Side-chain swaps in a minibinder against thioredoxin

The starting design is an 83-residue minibinder that lays a loop and its third and fourth helices against the target, a thioredoxin from Bacillota. All structures and binding effects described here are computed, not measured in a laboratory.

Target sequence: MAAIKITKHNFDQEVLNSKEPVLLDFWASWCGPCRMVAPTVEEIADEMEGTAKVGKINIDEESELASKFRIMSIPTLMVVKDGKVSATSVGVKPKKEILRMLEI

Starting design: GPEEDLEEMKKVFAKMLESLPEDTPEEVREFIRAKARGEKLPLGFINVPEAYKEVVEKNPELFDKYELELQEIYQRYLESLNQ

Here is the predicted structure of the unmutated complex.
């Protein structure tokens, strides 16, 4: 399952009301580090199908969502469980560290 | 600490400035030059000019390493403020 594009229109359904933990990737196309972590994020989306959902939020398109979560740097990886933020990490991270964020 | 992280950011912008192609728009060159002088640091990577976004997007081989380095310094800066 590919990572889901998250917008203000599907955020409640895909993230807040998700029965699975959700990994969010806040990114922008001009951001080099964002492009470096993107393949890892897509690998996790495929591997965690049925266990976790993966969403991508483009901060240039979704300024209200970025502001709501007080995103001050990109990439930012965030885990939402049961509608609540359970983990946040700024910067490029190895796959193992990202998976660790999801396990709790 | 935070003061050393800000100085490190300035040095990265200075290196970036020296690496710019001759045809880099003056607006982008001046943005980078201002950061190398310490203006409006730390840079959080969400308040950059549109012209900067266009240049870095079209020139990933030149800019990606600098953006990665700046992002890592920014993360350390934020962590030091939360202690």
């Amino acid at each position: 399952m590919a990572a889901i594009k998250i917008t203000k229109h599907n955020f409640d359904q895909e993230v807040l009301n998700s029965k699975e933990p959700v990994l969010l990737d806040f990114w922008a196309s001009w951001c080099g580090p964002c492009r470096m972590v993107a393949p890892t994020v897509e690998e996790i989306a495929d591997e965690m199908e049925g266990t976790a959902k993966v969403g991508k939020i483009n901060i240039d398109e979704e300024s209200e969502l970025a502001s709501k979560f007080r995103i001050m740097s990109i990439p930012t990886l965030m885990v939402v469980k049961d509608g609540k933020v359970s983990a946040t990490s700024v910067g490029v991270k190895p796959k193992k560290e990202i998976l660790r964020m999801l396990e709790i | 600490g935070p003061e050393e992280d800000l100085e490190e950011m300035k040095k990265v912008f200075a290196k970036m400035l020296e690496s710019l192609p001759e045809d880099t728009p003056e607006e982008v060159r001046e943005f980078i030059r201002a950061k190398a002088r310490g203006e409006k640091l730390p840079l959080g990577f969400i308040n950059v000019p549109e012209a900067y976004k266009e240049v870095v997007e079209k020139n990933p081989e030149l800019f990606d390493k600098y953006e990665l380095e700046l992002q890592e310094i920014y993360q350390r800066y934020l962590e030091s403020l939360n202690q």

In the binder's loop, I46 rests on target I59, M72 and S73. Binder V48, K53, V56 and E57 gather around target W30, with K53 also forming a salt bridge to target D60. Helix 4 runs past target R35, P33 and M36 toward V90 and G91. Each mutant is made from the running best, initially the starting design, and compared with it. Residues belong to the binder unless marked as the target's.

The first mutant is V56F+E57L+L68M. V56 and E57 lie against target W30, E57 also hydrogen-bonds to target S29, and L68 covers target P33 and M36. The likely effect of these swaps is that binding gets much weaker. No reliable bound arrangement emerges, so the new contacts are unknown. Crowding of the tryptophan by phenylalanine and loss of the polar link to serine are both possible causes.

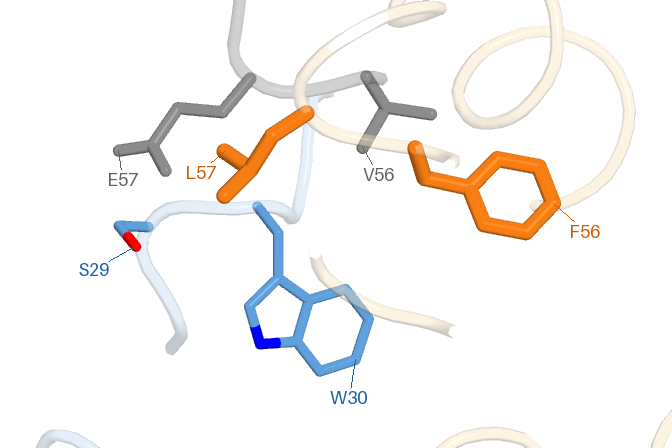
E57L and V56F beside target S29 and W30, with old side chains gray, new ones orange and target residues blue. In every panel, a dashed line is a polar contact in that particular model; the text follows the consensus of the predictions, so the two can differ.

E57H+E67Q replaces the glutamate at target S29 and W30, and another in helix 4 that touches target P33 and hydrogen-bonds to the backbone of target G32. The predicted effect on binding is favorable, and this mutant becomes the running best. H57 keeps its predecessor's contacts, Q67 adds a hydrogen bond to the backbone of target W30, and D64 now meets target G32. An amide can donate as well as accept hydrogen bonds, which may suit this exposed backbone better than a carboxylate, although neither swap is tested alone.

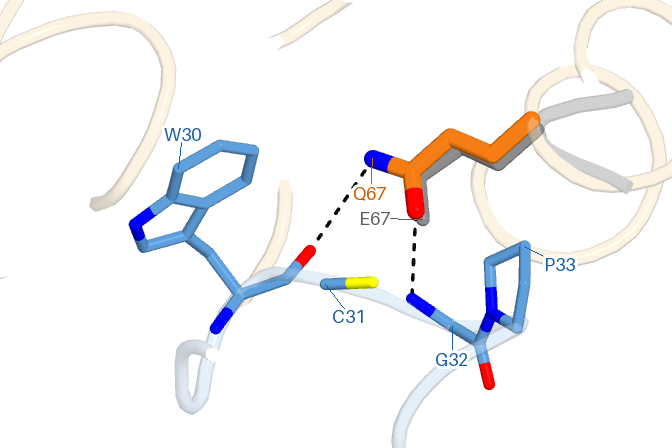
E67Q beside target W30, C31, G32 and P33.

In P42E+V48P+V55E, only the loop residue V48 starts with a steady partner, target W30. Predicted recognition of the target is better in this mutant, and all three swaps are carried forward. P48 still lies on the tryptophan, E42 grazes target M72, and E55 makes no lasting contact. The contacts explain little here, though proline may stiffen the loop in a useful shape.

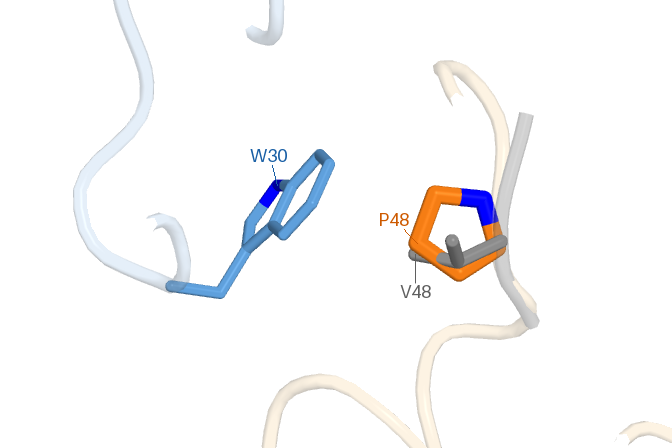
V48P beside target W30.

L43Y+P48S alters loop residues that rest on target M72 and W30, respectively. Binding is expected to get much weaker. Y43 stays against the methionine, but S48 hardly reaches the tryptophan. A small polar serine probably covers the indole ring less well than valine or proline, though the tyrosine may contribute to the loss.

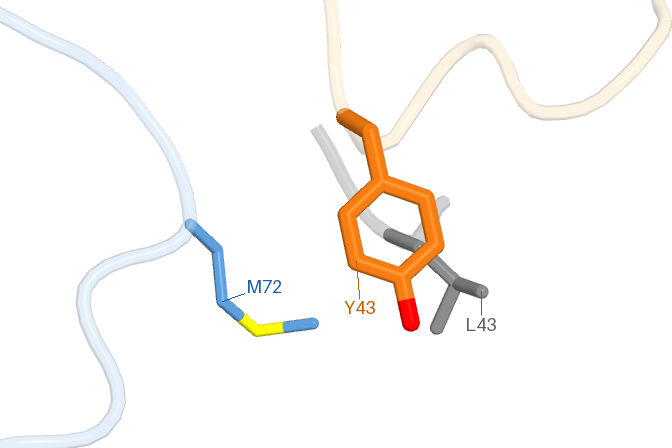
L43Y beside target M72.

I46M+L78G changes the loop isoleucine, now seated on target I59, I71 and M72, and a helix 4 leucine that brushes target V90. The computed effect on binding is detrimental. M46 shifts to target M72, S73 and I74, and G78 has no steady partner. Leaving the hydrophobic patch at target I59 and I71 may be costly, and glycine may also loosen the helix.

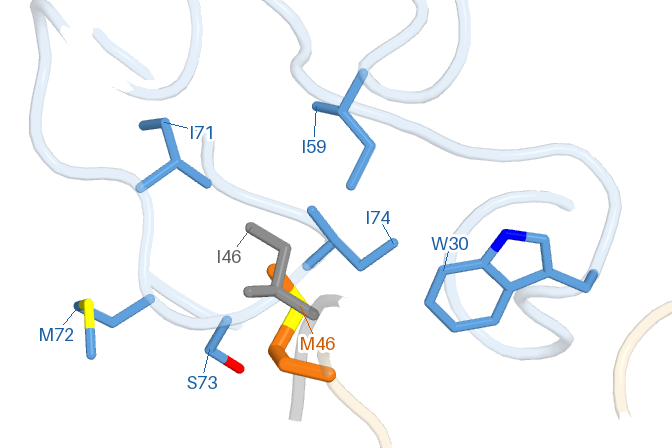
I46M among target W30, I59, I71, M72, S73 and I74.

G44N+F45L+D64P involves two loop residues that skim target M72, with F45 also grazing target W30, and an aspartate that touches target G32 and pairs with target R35. Modelled recognition is far poorer in this mutant, which cannot be placed on the target with confidence. Proline removes the charge needed for the salt bridge and could distort helix 4, but the loop swaps may matter too.

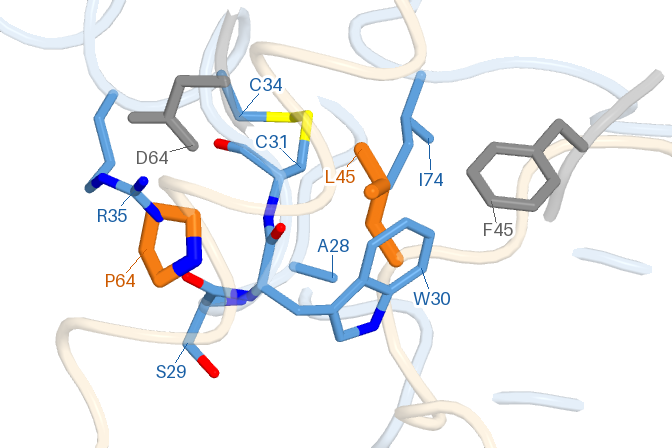
F45L and D64P, laid onto the earlier design's pose, near target S29, W30, C31, R35 and I74.

K53R+V56L+D64E keeps each residue's chemical class. K53 and V56 flank target W30, while K53 and D64 form salt bridges to target D60 and R35, respectively. The likely result is much weaker binding, and the model settles on no dependable complex. Every replacement is larger than the original, which suggests that fit matters here as well as charge.

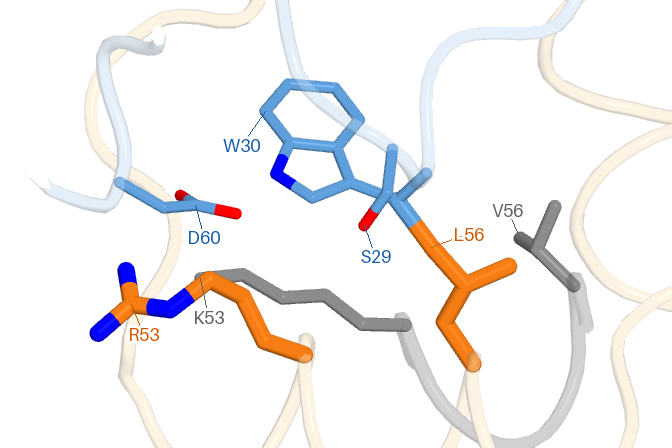
K53R and V56L beside target S29, W30 and D60.

K53Y+Q71T exchanges the lysine at target W30 and D60, along with a helix 4 glutamine that touches target P33 and G91 and hydrogen-bonds to the backbone of target I74. The predicted effect on binding is strongly detrimental, and the binder's position becomes uncertain. Tyrosine cannot supply the lysine's positive charge, and threonine may be too short to fill the glutamine's place.

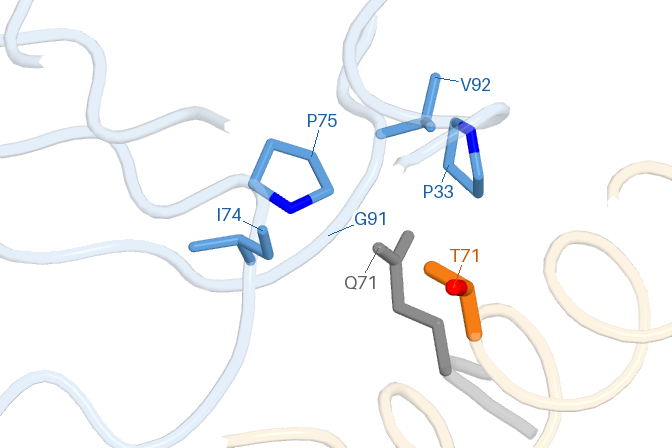
Q71T among target P33, I74, P75, G91 and V92.

K53L+Q67L puts leucine in place of the same lysine and of the glutamine bonded to the target backbone at W30 and G32. In this mutant, computed recognition is far poorer, with no trustworthy structure of the complex to inspect. A leucine side chain makes neither salt bridges nor hydrogen bonds, so the loss of polar pairing is a plausible cause.

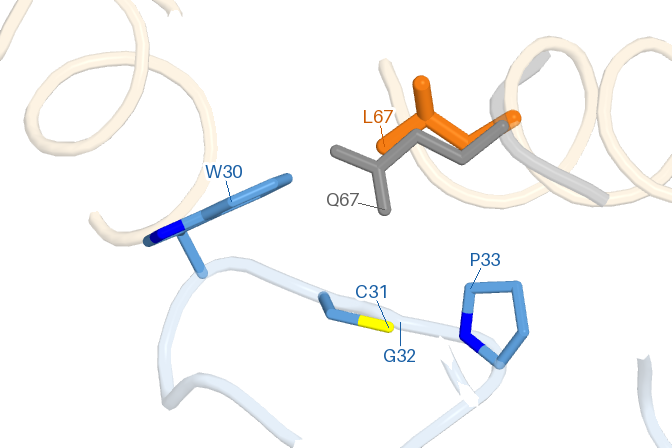
Q67L, laid onto the earlier design's pose, beside target W30, C31, G32 and P33.

In L43Q+Y66P+S80D, the original L43 leans on target M72, while Y66 and S80 have no steady contact with the target. Binding is likely to get much weaker. The binding mode is again unresolved. Proline within helix 4 could disrupt the support for neighboring interface residues, although its effect cannot be separated from the other swaps.

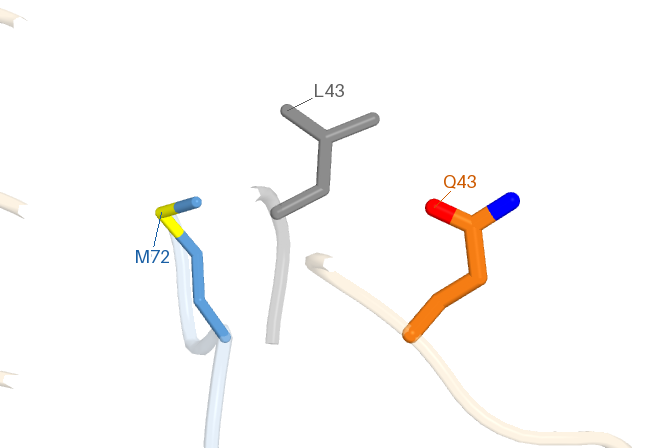
L43Q, laid onto the earlier design's pose, beside target M72.

L68I+Q71M changes two helix 4 residues that share target P33. L68 also touches target M36, and Q71 reaches target G91 and the backbone of target I74. The modelled effect on binding is favorable, making this the running best. I68 retains the leucine's partners, and M71 lies on target P33 and G91 without the backbone hydrogen bond. Nearby, Q75 gains a hydrogen bond to the backbone of target V92, and Y74 leaves target S73. A flexible nonpolar chain may suit this largely hydrophobic surface, but the gain belongs to the pair.

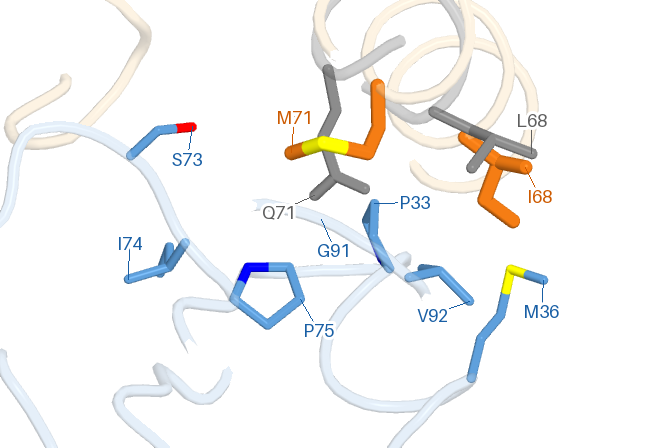
Q71M and L68I among target P33, M36, I74, G91 and V92.

Q67F+I68F replaces the glutamine bonded to the backbone of target W30 and G32, and the isoleucine on target P33 and M36. Predicted recognition is far poorer in this mutant. F67 touches target W30, C31 and P33 but loses the hydrogen bonds, while F68 keeps the isoleucine's partners. F45, I46 and Q75 lose their packing against target W30, I71 and G91, respectively, suggesting that the bulky rings unsettle the wider interface.

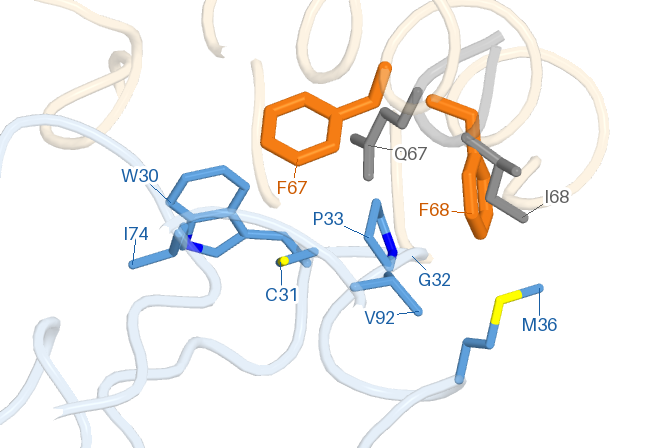
Q67F and I68F beside target W30, C31, G32, P33 and M36.

I46Y+P48D+Q75T acts on separate patches. I46 spans target I59 and I71 through I74, P48 sits on target W30, and Q75 meets target G91 and the V92 backbone. The expected consequence is much weaker binding. Y46 keeps only target I59, I71 and M72, D48 scarcely meets the tryptophan, and T75 loses the hydrogen bond. Aspartate, like serine before it, seems a poor cover for the indole, and threonine probably lacks glutamine's reach.

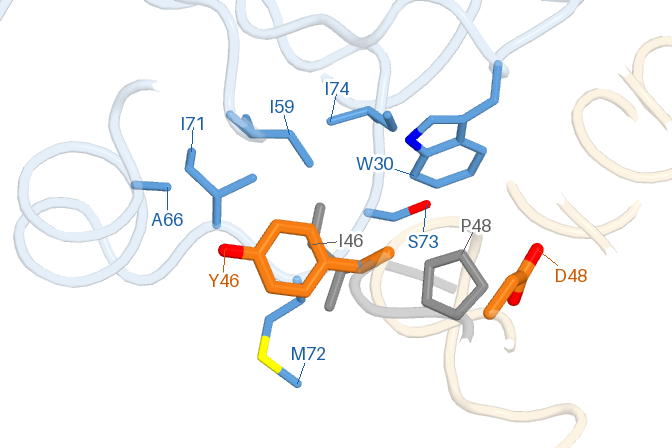
I46Y and P48D among target W30, I59, I71, M72, S73 and I74.

L43V+H57F changes a leucine that by now only grazes target M72 and the histidine hydrogen-bonded to target S29. The predicted effect on binding is about neutral, and the running best stands. V43 brushes target M72 and S73, F57 rests on target S29 and W30, and F45 gains contact with target C31. Aromatic packing may make up for the missing hydrogen bond.

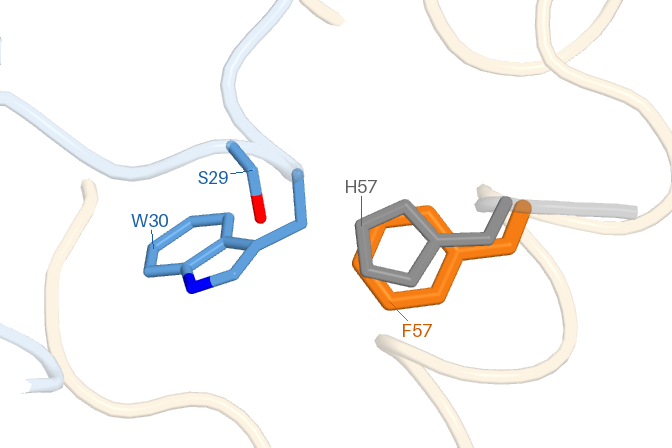
H57F beside target S29 and W30.

L43V+K53W+E79W repeats the swap near target M72 and replaces both the lysine at target W30 and D60 and a glutamate paired with target K93. In this mutant, recognition is computed to be far poorer, and no convincing placement is found. Since L43V is tolerated alongside H57F, trading the salt bridges for bulky tryptophans is the likelier cause.

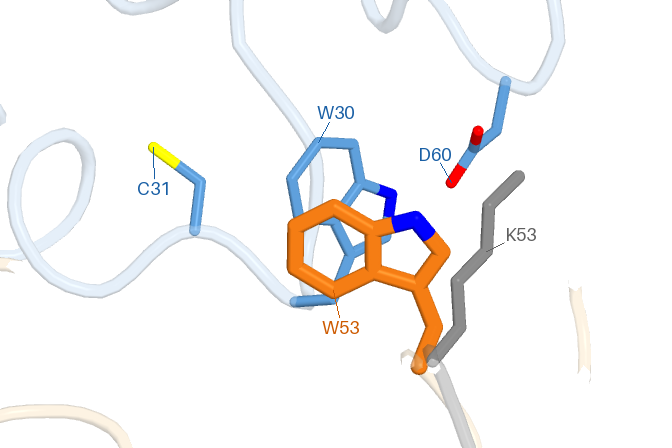
K53W, laid onto the earlier design's pose, beside target W30, C31 and D60.

H57E+D64E restores the starting residue opposite target S29 and lengthens the aspartate at target G32 and R35. The likely effect is that binding gets much weaker. The hydrogen bond and salt bridge both survive, but E64 no longer lies against target G32, and I68 loses target P33. The longer acid may hold helix 4 away from the surface, and the reversion may undo part of an earlier gain.

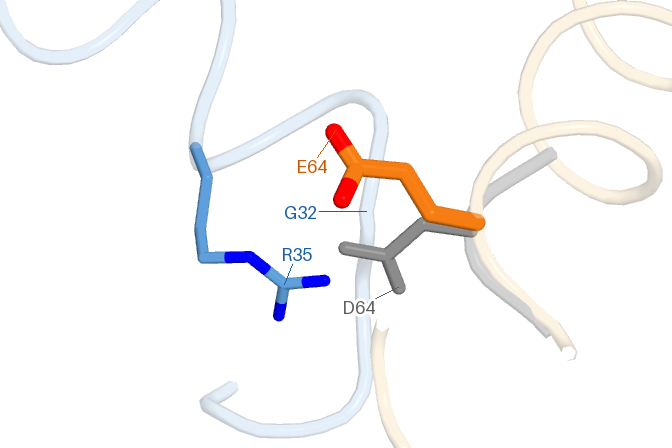
D64E beside target G32 and R35.

F45N+I46Q+L78I replaces the phenylalanine on target W30, the isoleucine across target I59 and I71 through I74, and the leucine on target V90. The computed effect on binding is roughly neutral, and the swaps are not kept. N45 touches target W30 and I74 and hydrogen-bonds to target S73 and the I74 backbone. Q46 retains only target M72, I78 has no steady contact, and Y74 returns to target S73. The new polar bonds may offset the lost hydrophobic packing.

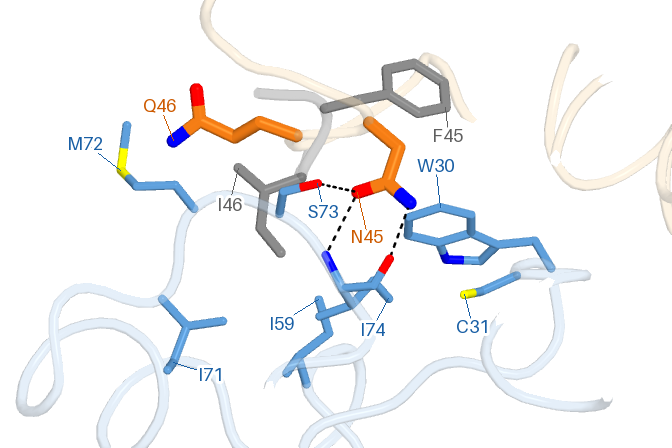
F45N and I46Q among target W30, I59, I71, M72, S73 and I74.

The best design overall carries P42E+V48P+V55E+E57H+E67Q+L68I+Q71M and is predicted to bind far better than the start.

Final design: GPEEDLEEMKKVFAKMLESLPEDTPEEVREFIRAKARGEKLELGFINPPEAYKEEVHKNPELFDKYQIELMEIYQRYLESLNQ

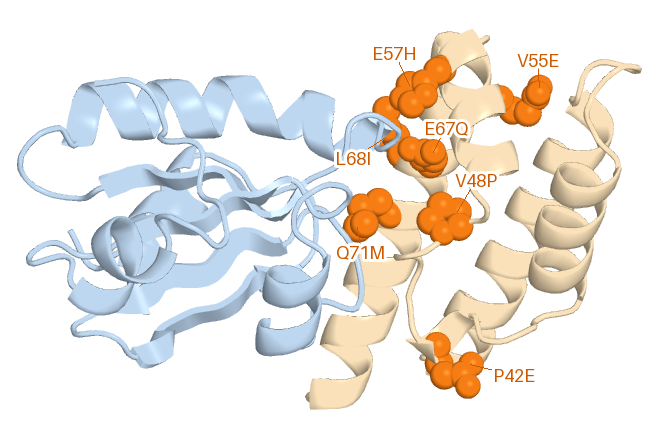
The whole final complex, with the target pale blue, the binder pale orange and side chains that differ from the start as orange spheres.

The predictions favor a binder that surrounds target W30 with nonpolar surface, here from F45, P48, V56 and the stem of K53, and sets I46 on the patch around target I59 and I71. They favor opposite charges facing target D60, R35 and K93, supplied by K53, the short D64 and E79. Along helix 4, the preferred pattern is glutamine at 67 and 75 to bond with exposed target backbone, and moderately sized nonpolar residues at 68 and 71 over target P33, M36 and G91. There is some latitude at 57, where histidine or phenylalanine serves, and at 45 and 46, where hydrogen bonding may substitute for packing.

Because every mutant combines swaps, these preferences remain inferences. With that limit, the predictions argue against serine or aspartate at 48, larger residues at 56, replacing K53 or D64, nonpolar residues at 67, threonine at 71 or 75, and proline or glycine within helix 4.